Researcher: An arginine on one of the target's helices sits among several of our nanobody's side chains, so I want to understand the site around it. The target is a TubC N-terminal docking domain-containing protein from Chromatiaceae.

The target sequence is: MTAAALLANLAAQGIELTLTERGTLRYRGDRAAVDAWLPEIRTHKPELIGLLRDRQPPAIPSLTAEQRADVTESLAERAAIMQHDGGLPRQQAEVQAARAMRVYRCRVTDHPNDWLTMIAPGCDLEEARRELISRFGPERLIDVLEHGDRGVPKA

The starting nanobody is: DVQLVESGGGLVQAGGSLRVSCAASGRSVSSQDMGWFRQAPGKEREFVAAIRSKMGFLYYADSVKGRFTISRDSAKNTVYLQMNSLKPEDTAVYYCAADRGSGYLYPFDPSEDDYWGQGTQVTVSS

Predicted complex (target, then binder):
Amino acid sequence: MTAAALLANLAAQGIELTLTERGTLRYRGDRAAVDAWLPEIRTHKPELIGLLRDRQPPAIPSLTAEQRADVTESLAERAAIMQHDGGLPRQQAEVQAARAMRVYRCRVTDHPNDWLTMIAPGCDLEEARRELISRFGPERLIDVLEHGDRGVPKA
Amino acid sequence: DVQLVESGGGLVQAGGSLRVSCAASGRSVSSQDMGWFRQAPGKEREFVAAIRSKMGFLYYADSVKGRFTISRDSAKNTVYLQMNSLKPEDTAVYYCAADRGSGYLYPFDPSEDDYWGQGTQVTVSS
């Protein structure tokens, strides 16, 4: 059994396998189910750790004062849309837009190992995907993932 | 038109920081896509970071995420790249780029028709 197949089987049994900050495995789930799978988990431990590290989202870059100003300008534009379409008071719309800071990752078919990080404040996944399609074309995109999204791995 | 002049390159030790600047003339930095590419000896030019002018979106290559920060100052008509936690593999000539008025900077397909600066050398010693 491959480590990828093992990870899928664990998920199917309701067992969550994660990395601690120290790089060790943590198990969550029914104790009897976890205990039944422990021998297989131990056999594949190095590969499981490697797979889980590869699935971790990239670190979000720090923002400078100028970048925060650019983000604030984008959030103000987004807040005006929320106020107009959503019926929110302006100050409440601005707070909500700021809390909607969104970070995405994408990659393309001819550079499958070259992830690109996009910081797109106030932009949901559908809007982010449209922007990336405009830039790269719909057939060239492989993935568009939100930072912090624990999306289902491809089976 | 548009002219781009990079500055701030130099020699820095691994783990150090450096800020490179790109002064633009002919158009506002906030009215176009602006970005940074780099080229190490014997390698192809590679994408580093960009600002999408209309939406204010920021783009970073995976190799610099968490370490590099792109920003702009509209009053000075200047784009910056703050580079922290520098590594020897960051050694390259850093080029500022701006789109040609209606398109995008393309991270994986840089166009010779875009505006390019002459570059500034960044050297990271171990």

Modeller: That is target Arg135, numbering each chain sequentially without an antibody scheme. Every structure and binding outcome here is a computed prediction, not a measurement. The binder's CDR3 lies against that helix and nearby loops, while CDR2 and the adjoining framework follow the target strand from Leu116 to Ala120.

Researcher: What does Leu105Ile/Asp109Tyr do to the starting template? Binder Leu105 hydrogen-bonds through its backbone to target Arg135, and binder Asp109 forms a salt bridge with target Arg140.

Modeller: The design is far less likely to bind, by the model, and has no reliable pose. Tyrosine cannot keep the salt bridge, and isoleucine's branching may strain the loop, but their effects cannot be separated.

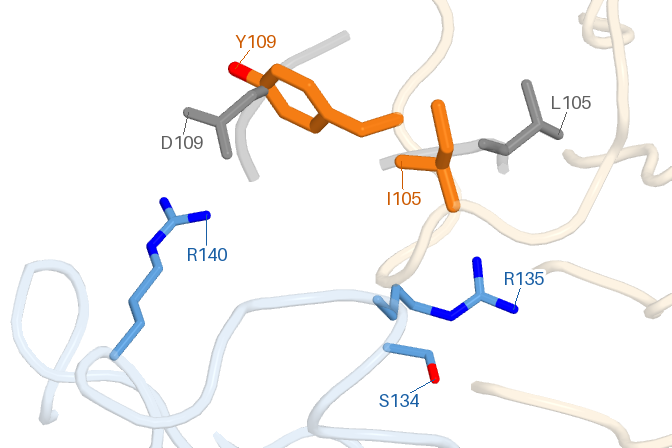
Leu105Ile/Asp109Tyr near target Ser134, Arg135 and Arg140, with old side chains gray, new ones orange and target residues blue. Throughout, dashed lines are the polar contacts of just the one model drawn; the discussion ignores those that don't recur across predictions.

Researcher: And Phe108Tyr? The binder's ring rests against target Val108, His111, Asp114 and Phe136.

Modeller: It underperforms in silico. The new hydroxyl hydrogen-bonds to the Asp114 backbone, but the pose shifts, and binder Tyr104 loses its packing on target Ser134. The bond may not repay that rearrangement.

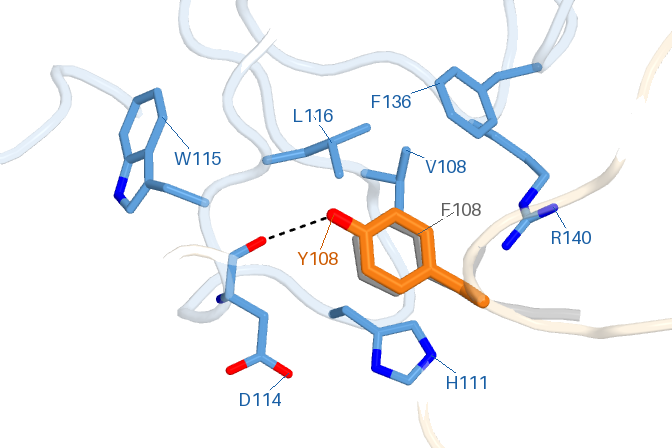
Phe108Tyr among target Val108, His111, Asp114 and Phe136.

Researcher: In CDR2, Phe57 covers target Met118, Ala120, Cys123 and Glu131. What about Phe57Ser?

Modeller: Predicted affinity is much lower, with no dependable placement. Serine is probably too small and polar to cover this mostly nonpolar patch.

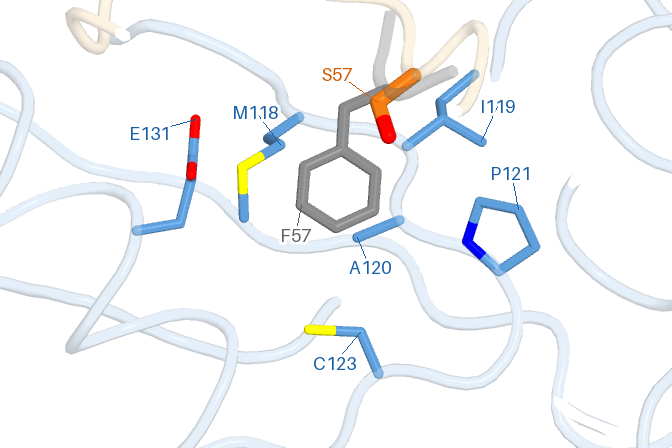
Phe57Ser beside target Met118, Ala120, Cys123 and Glu131.

Researcher: How does Phe108Asn fare, replacing the ring between target Val108 and Phe136?

Modeller: The modelled interaction gets weaker, and no convincing pose emerges. A short amide likely cannot replace the ring's broad contact.

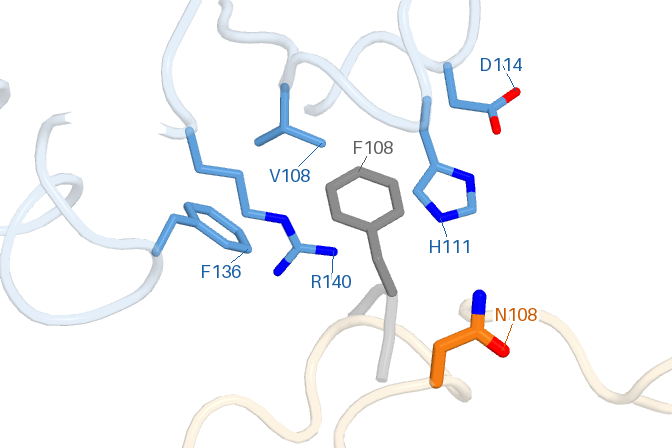
Phe108Asn near target Val108, His111 and Phe136.

Researcher: What about Asp109Trp? The aspartate pairs with target Arg140 but also sits near the like-charged target Asp110.

Modeller: It is predicted to be very harmful, leaving the binder's position uncertain. Losing the salt bridge and adding bulk apparently outweigh any relief from repulsion.

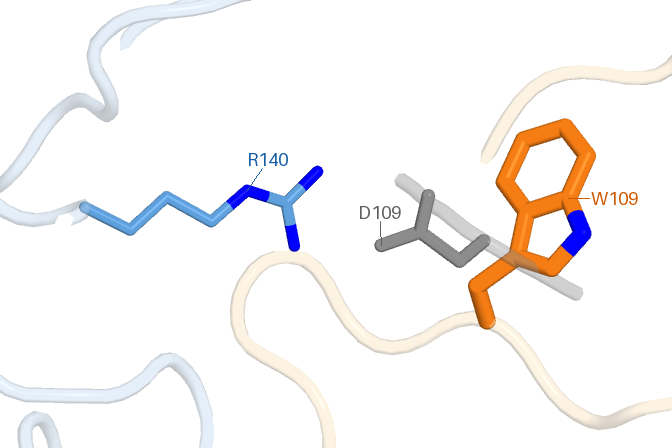
Asp109Trp beside target Arg140.

Researcher: Consider Phe57Lys/Tyr104Asp. Binder Phe57 covers the patch at target Met118, and binder Tyr104 leans on target Ser134 and Arg135.

Modeller: This design underperforms badly in silico, with no trustworthy pose. Charges near Glu131 and Arg135 look complementary, but both substitutions remove an aromatic surface, and either could be responsible.

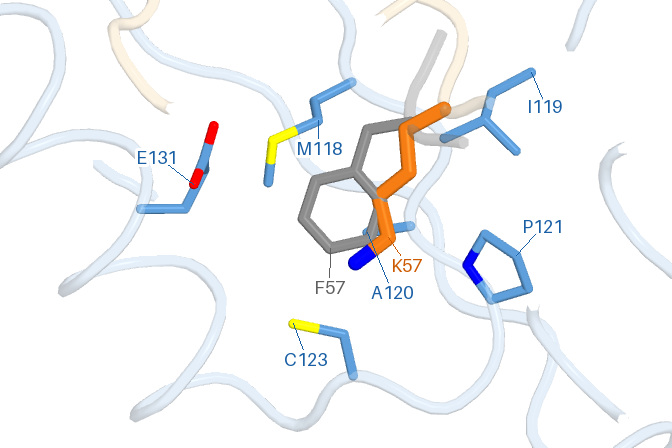
Phe57Lys near target Met118, Ala120, Cys123 and Glu131.

Researcher: In CDR3, Pro107 touches target Leu116 and Phe136. What happens with Pro107Leu?

Modeller: The modelled interaction gets stronger, and this becomes the template. Leucine keeps both contacts and also packs against Arg135. The pose shifts, costing binder Arg52 its packing on target Glu131 and binder Phe108 its contact with target Asp114. The longer side chain plausibly fills the space between strand and helix better.

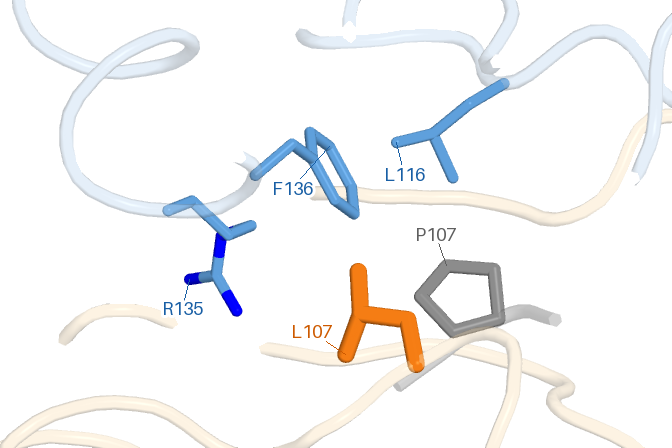
Pro107Leu among target Leu116, Arg135 and Phe136.

Researcher: And Tyr59Val/Tyr104Lys? Binder Tyr59 packs against target Leu116, Met118 and Arg135 and hydrogen-bonds to Glu131. Binder Tyr104 lies along Ser134 and Arg135.

Modeller: Predicted affinity falls far below the template's, without a credible pose. Valine may be too short to span strand and helix, and lysine may repel Arg135, though neither is isolated.

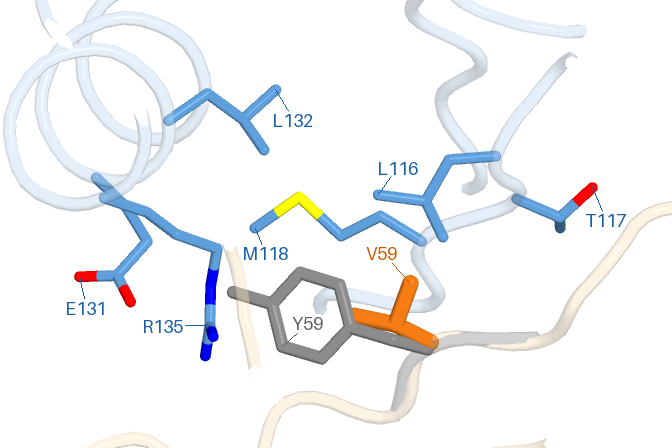
Tyr59Val near target Leu116, Met118, Glu131 and Arg135.

Researcher: Binder Leu105 holds target Arg135 through a backbone hydrogen bond. What does Leu105Arg do?

Modeller: The design is much less likely to bind, by the model, which finds no settled pose. Arginine could make the same backbone bond, so I suspect its positive charge so near Arg135.

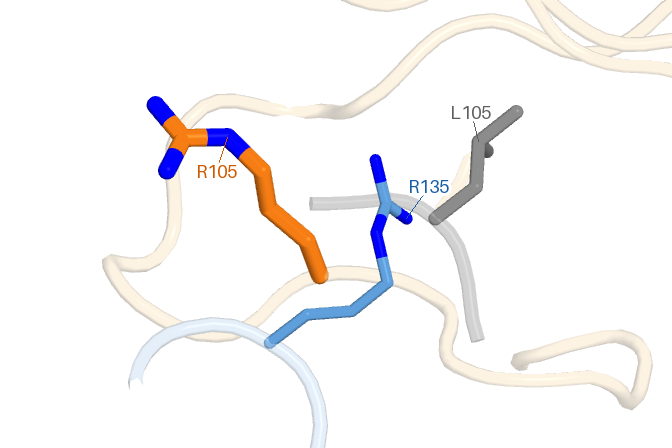
Leu105Arg beside target Arg135.

Researcher: What about Met55Tyr/Tyr104Glu? Binder Met55 has no consistent target contact, while Tyr104 lies against the target helix at Ser134 and Arg135.

Modeller: The modelled interaction gets far weaker, and the placement is unreliable. Glutamate gives up the ring and may repel target Glu131, but Met55Tyr could also disturb CDR2.

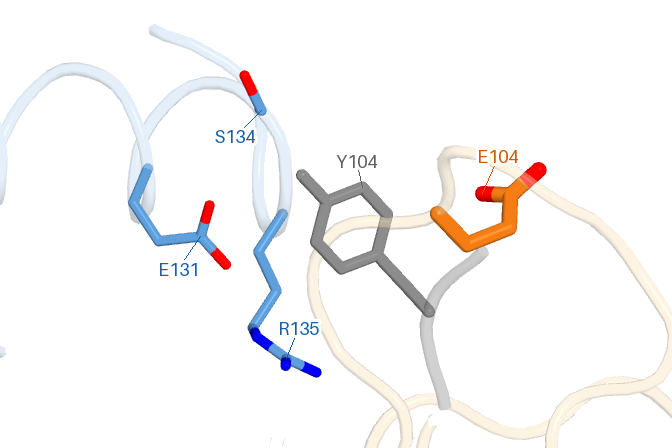
Tyr104Glu near target Glu131, Ser134 and Arg135.

Researcher: Take Tyr106Ser/Phe108Tyr. In this template, binder Tyr106 makes no lasting target contact, and Phe108 touches target Val108, His111 and Phe136.

Modeller: It outperforms in silico and becomes the template, retaining Leu107. Ser106 also stays off the target, while Tyr108 adds packing on Asp114 and a hydrogen bond to its backbone. Binder Tyr104 and Asp109 gain hydrogen bonds to target Ser134 and His111, respectively. Binder Tyr59 and Asp62 lose theirs to Glu131 and Trp115.

Phe108Tyr alone is unfavorable in the starting design, so context seems to matter. Ser106 or Leu107 may let the loop accommodate the hydroxyl, or Ser106 may supply the gain itself.

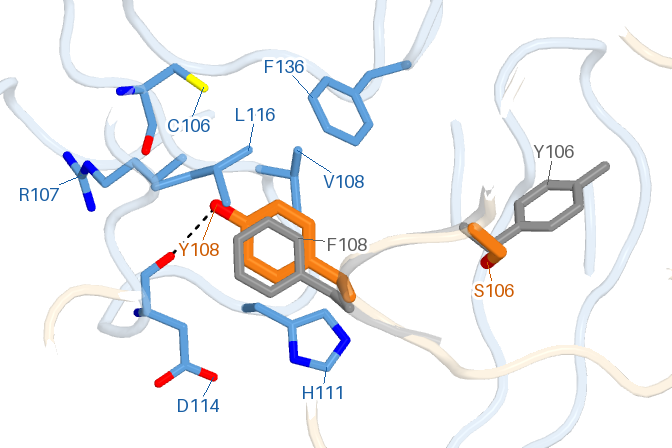
Tyr106Ser/Phe108Tyr with target Val108, His111, Asp114 and Phe136.

Researcher: Binder Tyr108 now packs on those four target residues and bonds to the Asp114 backbone. How does Tyr108Leu compare?

Modeller: Predicted affinity is lower. Leucine touches only His111 and Leu116, while binder Tyr59 and Leu107 lose Leu116. Tyr59 regains its bond to Glu131, but Tyr104 loses its bond to Ser134. Hydrophobicity alone seems insufficient without a ring's reach.

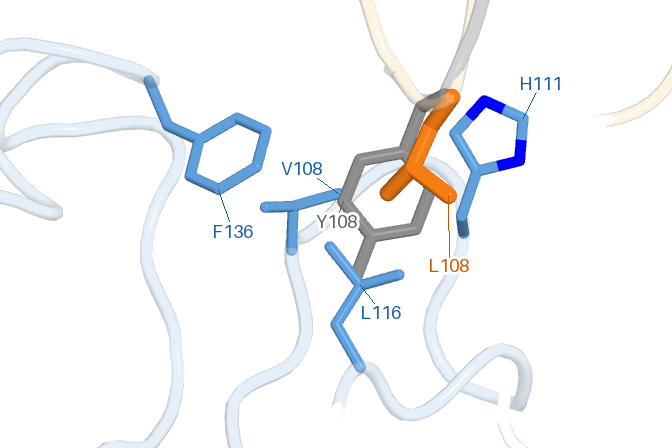
Tyr108Leu near target Val108, His111, Leu116 and Phe136.

Researcher: And Tyr104Phe/Asp109Gln? Binder Tyr104 now hydrogen-bonds to target Glu131 and Ser134, and Asp109 engages His111 and Arg140.

Modeller: The pair is predicted to be strongly harmful, with no well-defined pose. These conservative-looking substitutions remove a hydroxyl and a charge, either of which may anchor CDR3.

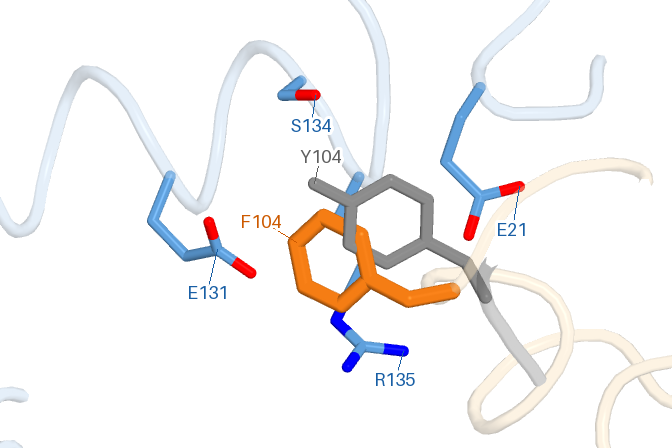
Tyr104Phe near target Glu131, Ser134 and Arg135.

Researcher: What about Tyr108Pro, in place of the ring reaching from target Phe136 to Asp114?

Modeller: It underperforms the template in silico. Proline keeps only Val108 and His111. Binder Leu107 gains contacts with Phe136 and Arg140, and Asp62 regains its bond to Trp115, but Leu107 and Tyr59 both lose Leu116. The rearrangement apparently cannot make up for the missing ring.

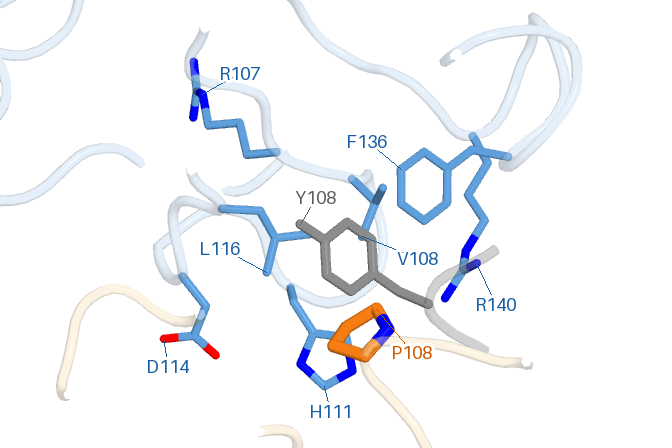
Tyr108Pro near target Val108, His111, Asp114 and Phe136.

Researcher: In CDR1, Asp33 forms a salt bridge with target Arg135. What does Asp33Tyr do?

Modeller: Binding becomes far less likely, by the model, and no pose is convincing. Tyrosine removes Arg135's charge partner and may crowd its surroundings.

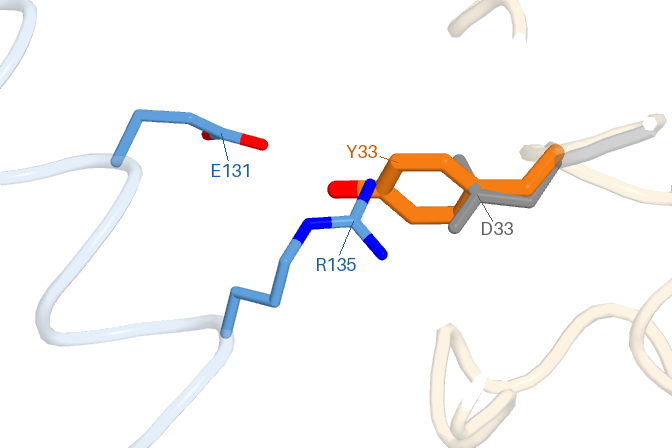
Asp33Tyr beside target Glu131 and Arg135.

Researcher: Binder Leu58 packs on target Ile119, and their backbones hydrogen-bond. How about Leu58Tyr?

Modeller: It is predicted to be harmless but no real gain, so the template keeps leucine. Tyrosine preserves both interactions, touches target Val71 and hydrogen-bonds to the backbone of target Gln67. Binder Arg72 gains a salt bridge with target Asp70. These additions don't explain the unchanged outcome, though the preserved backbone pairing may matter most.

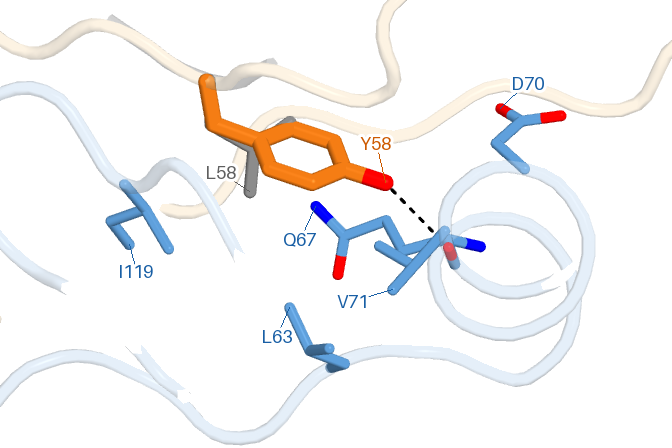
Leu58Tyr near target Gln67, Asp70, Val71 and Ile119.

Researcher: And Phe57Lys alone, where the binder's ring covers target Met118, Ala120, Cys123 and Glu131?

Modeller: Predicted affinity is far lower, with no reliable pose. As with serine, losing the broad nonpolar face is the likely cause, whatever attraction Glu131 offers.

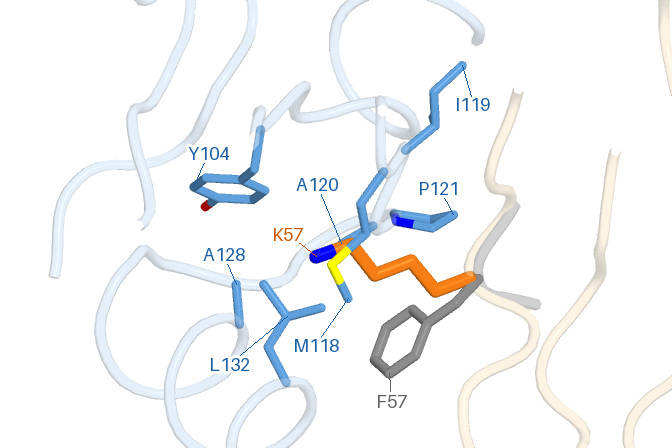
Phe57Lys near target Met118, Ile119 and Ala120.

Researcher: Which design comes out best overall?

Modeller: The one carrying Tyr106Ser/Pro107Leu/Phe108Tyr. It far outperforms the start in silico, although its predicted interface is only moderately confident.

Its sequence is: DVQLVESGGGLVQAGGSLRVSCAASGRSVSSQDMGWFRQAPGKEREFVAAIRSKMGFLYYADSVKGRFTISRDSAKNTVYLQMNSLKPEDTAVYYCAADRGSGYLSLYDPSEDDYWGQGTQVTVSS

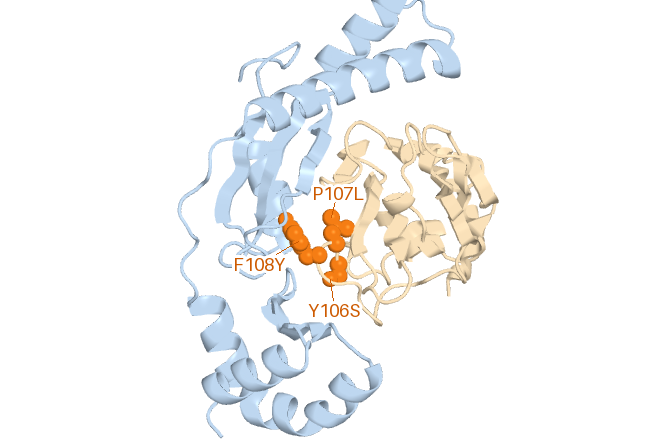
The final complex, with the target pale blue, the binder pale orange and side chains that differ from the start as orange spheres.

Researcher: So what does this target want from a binder?

Modeller: The predictions favor aspartates at binder positions 33 and 109, facing target Arg135 and Arg140, and phenylalanine at 57 over the Met118 patch. They favor leucine at 107 against Leu116 and Arg135, and an aromatic ring at 108, with tyrosine appearing alongside Ser106 and Leu107 in the best design.

Binder positions 58 and 60 pair with the target strand through their backbones, and 58 accepts leucine or tyrosine. Binder Tyr59 and Tyr104 look worth keeping, though neither is substituted alone. The predictions argue against bulky neutral replacements for those aspartates, small or charged residues at 57, loss of the ring at 108, and arginine at 105 beside target Arg135.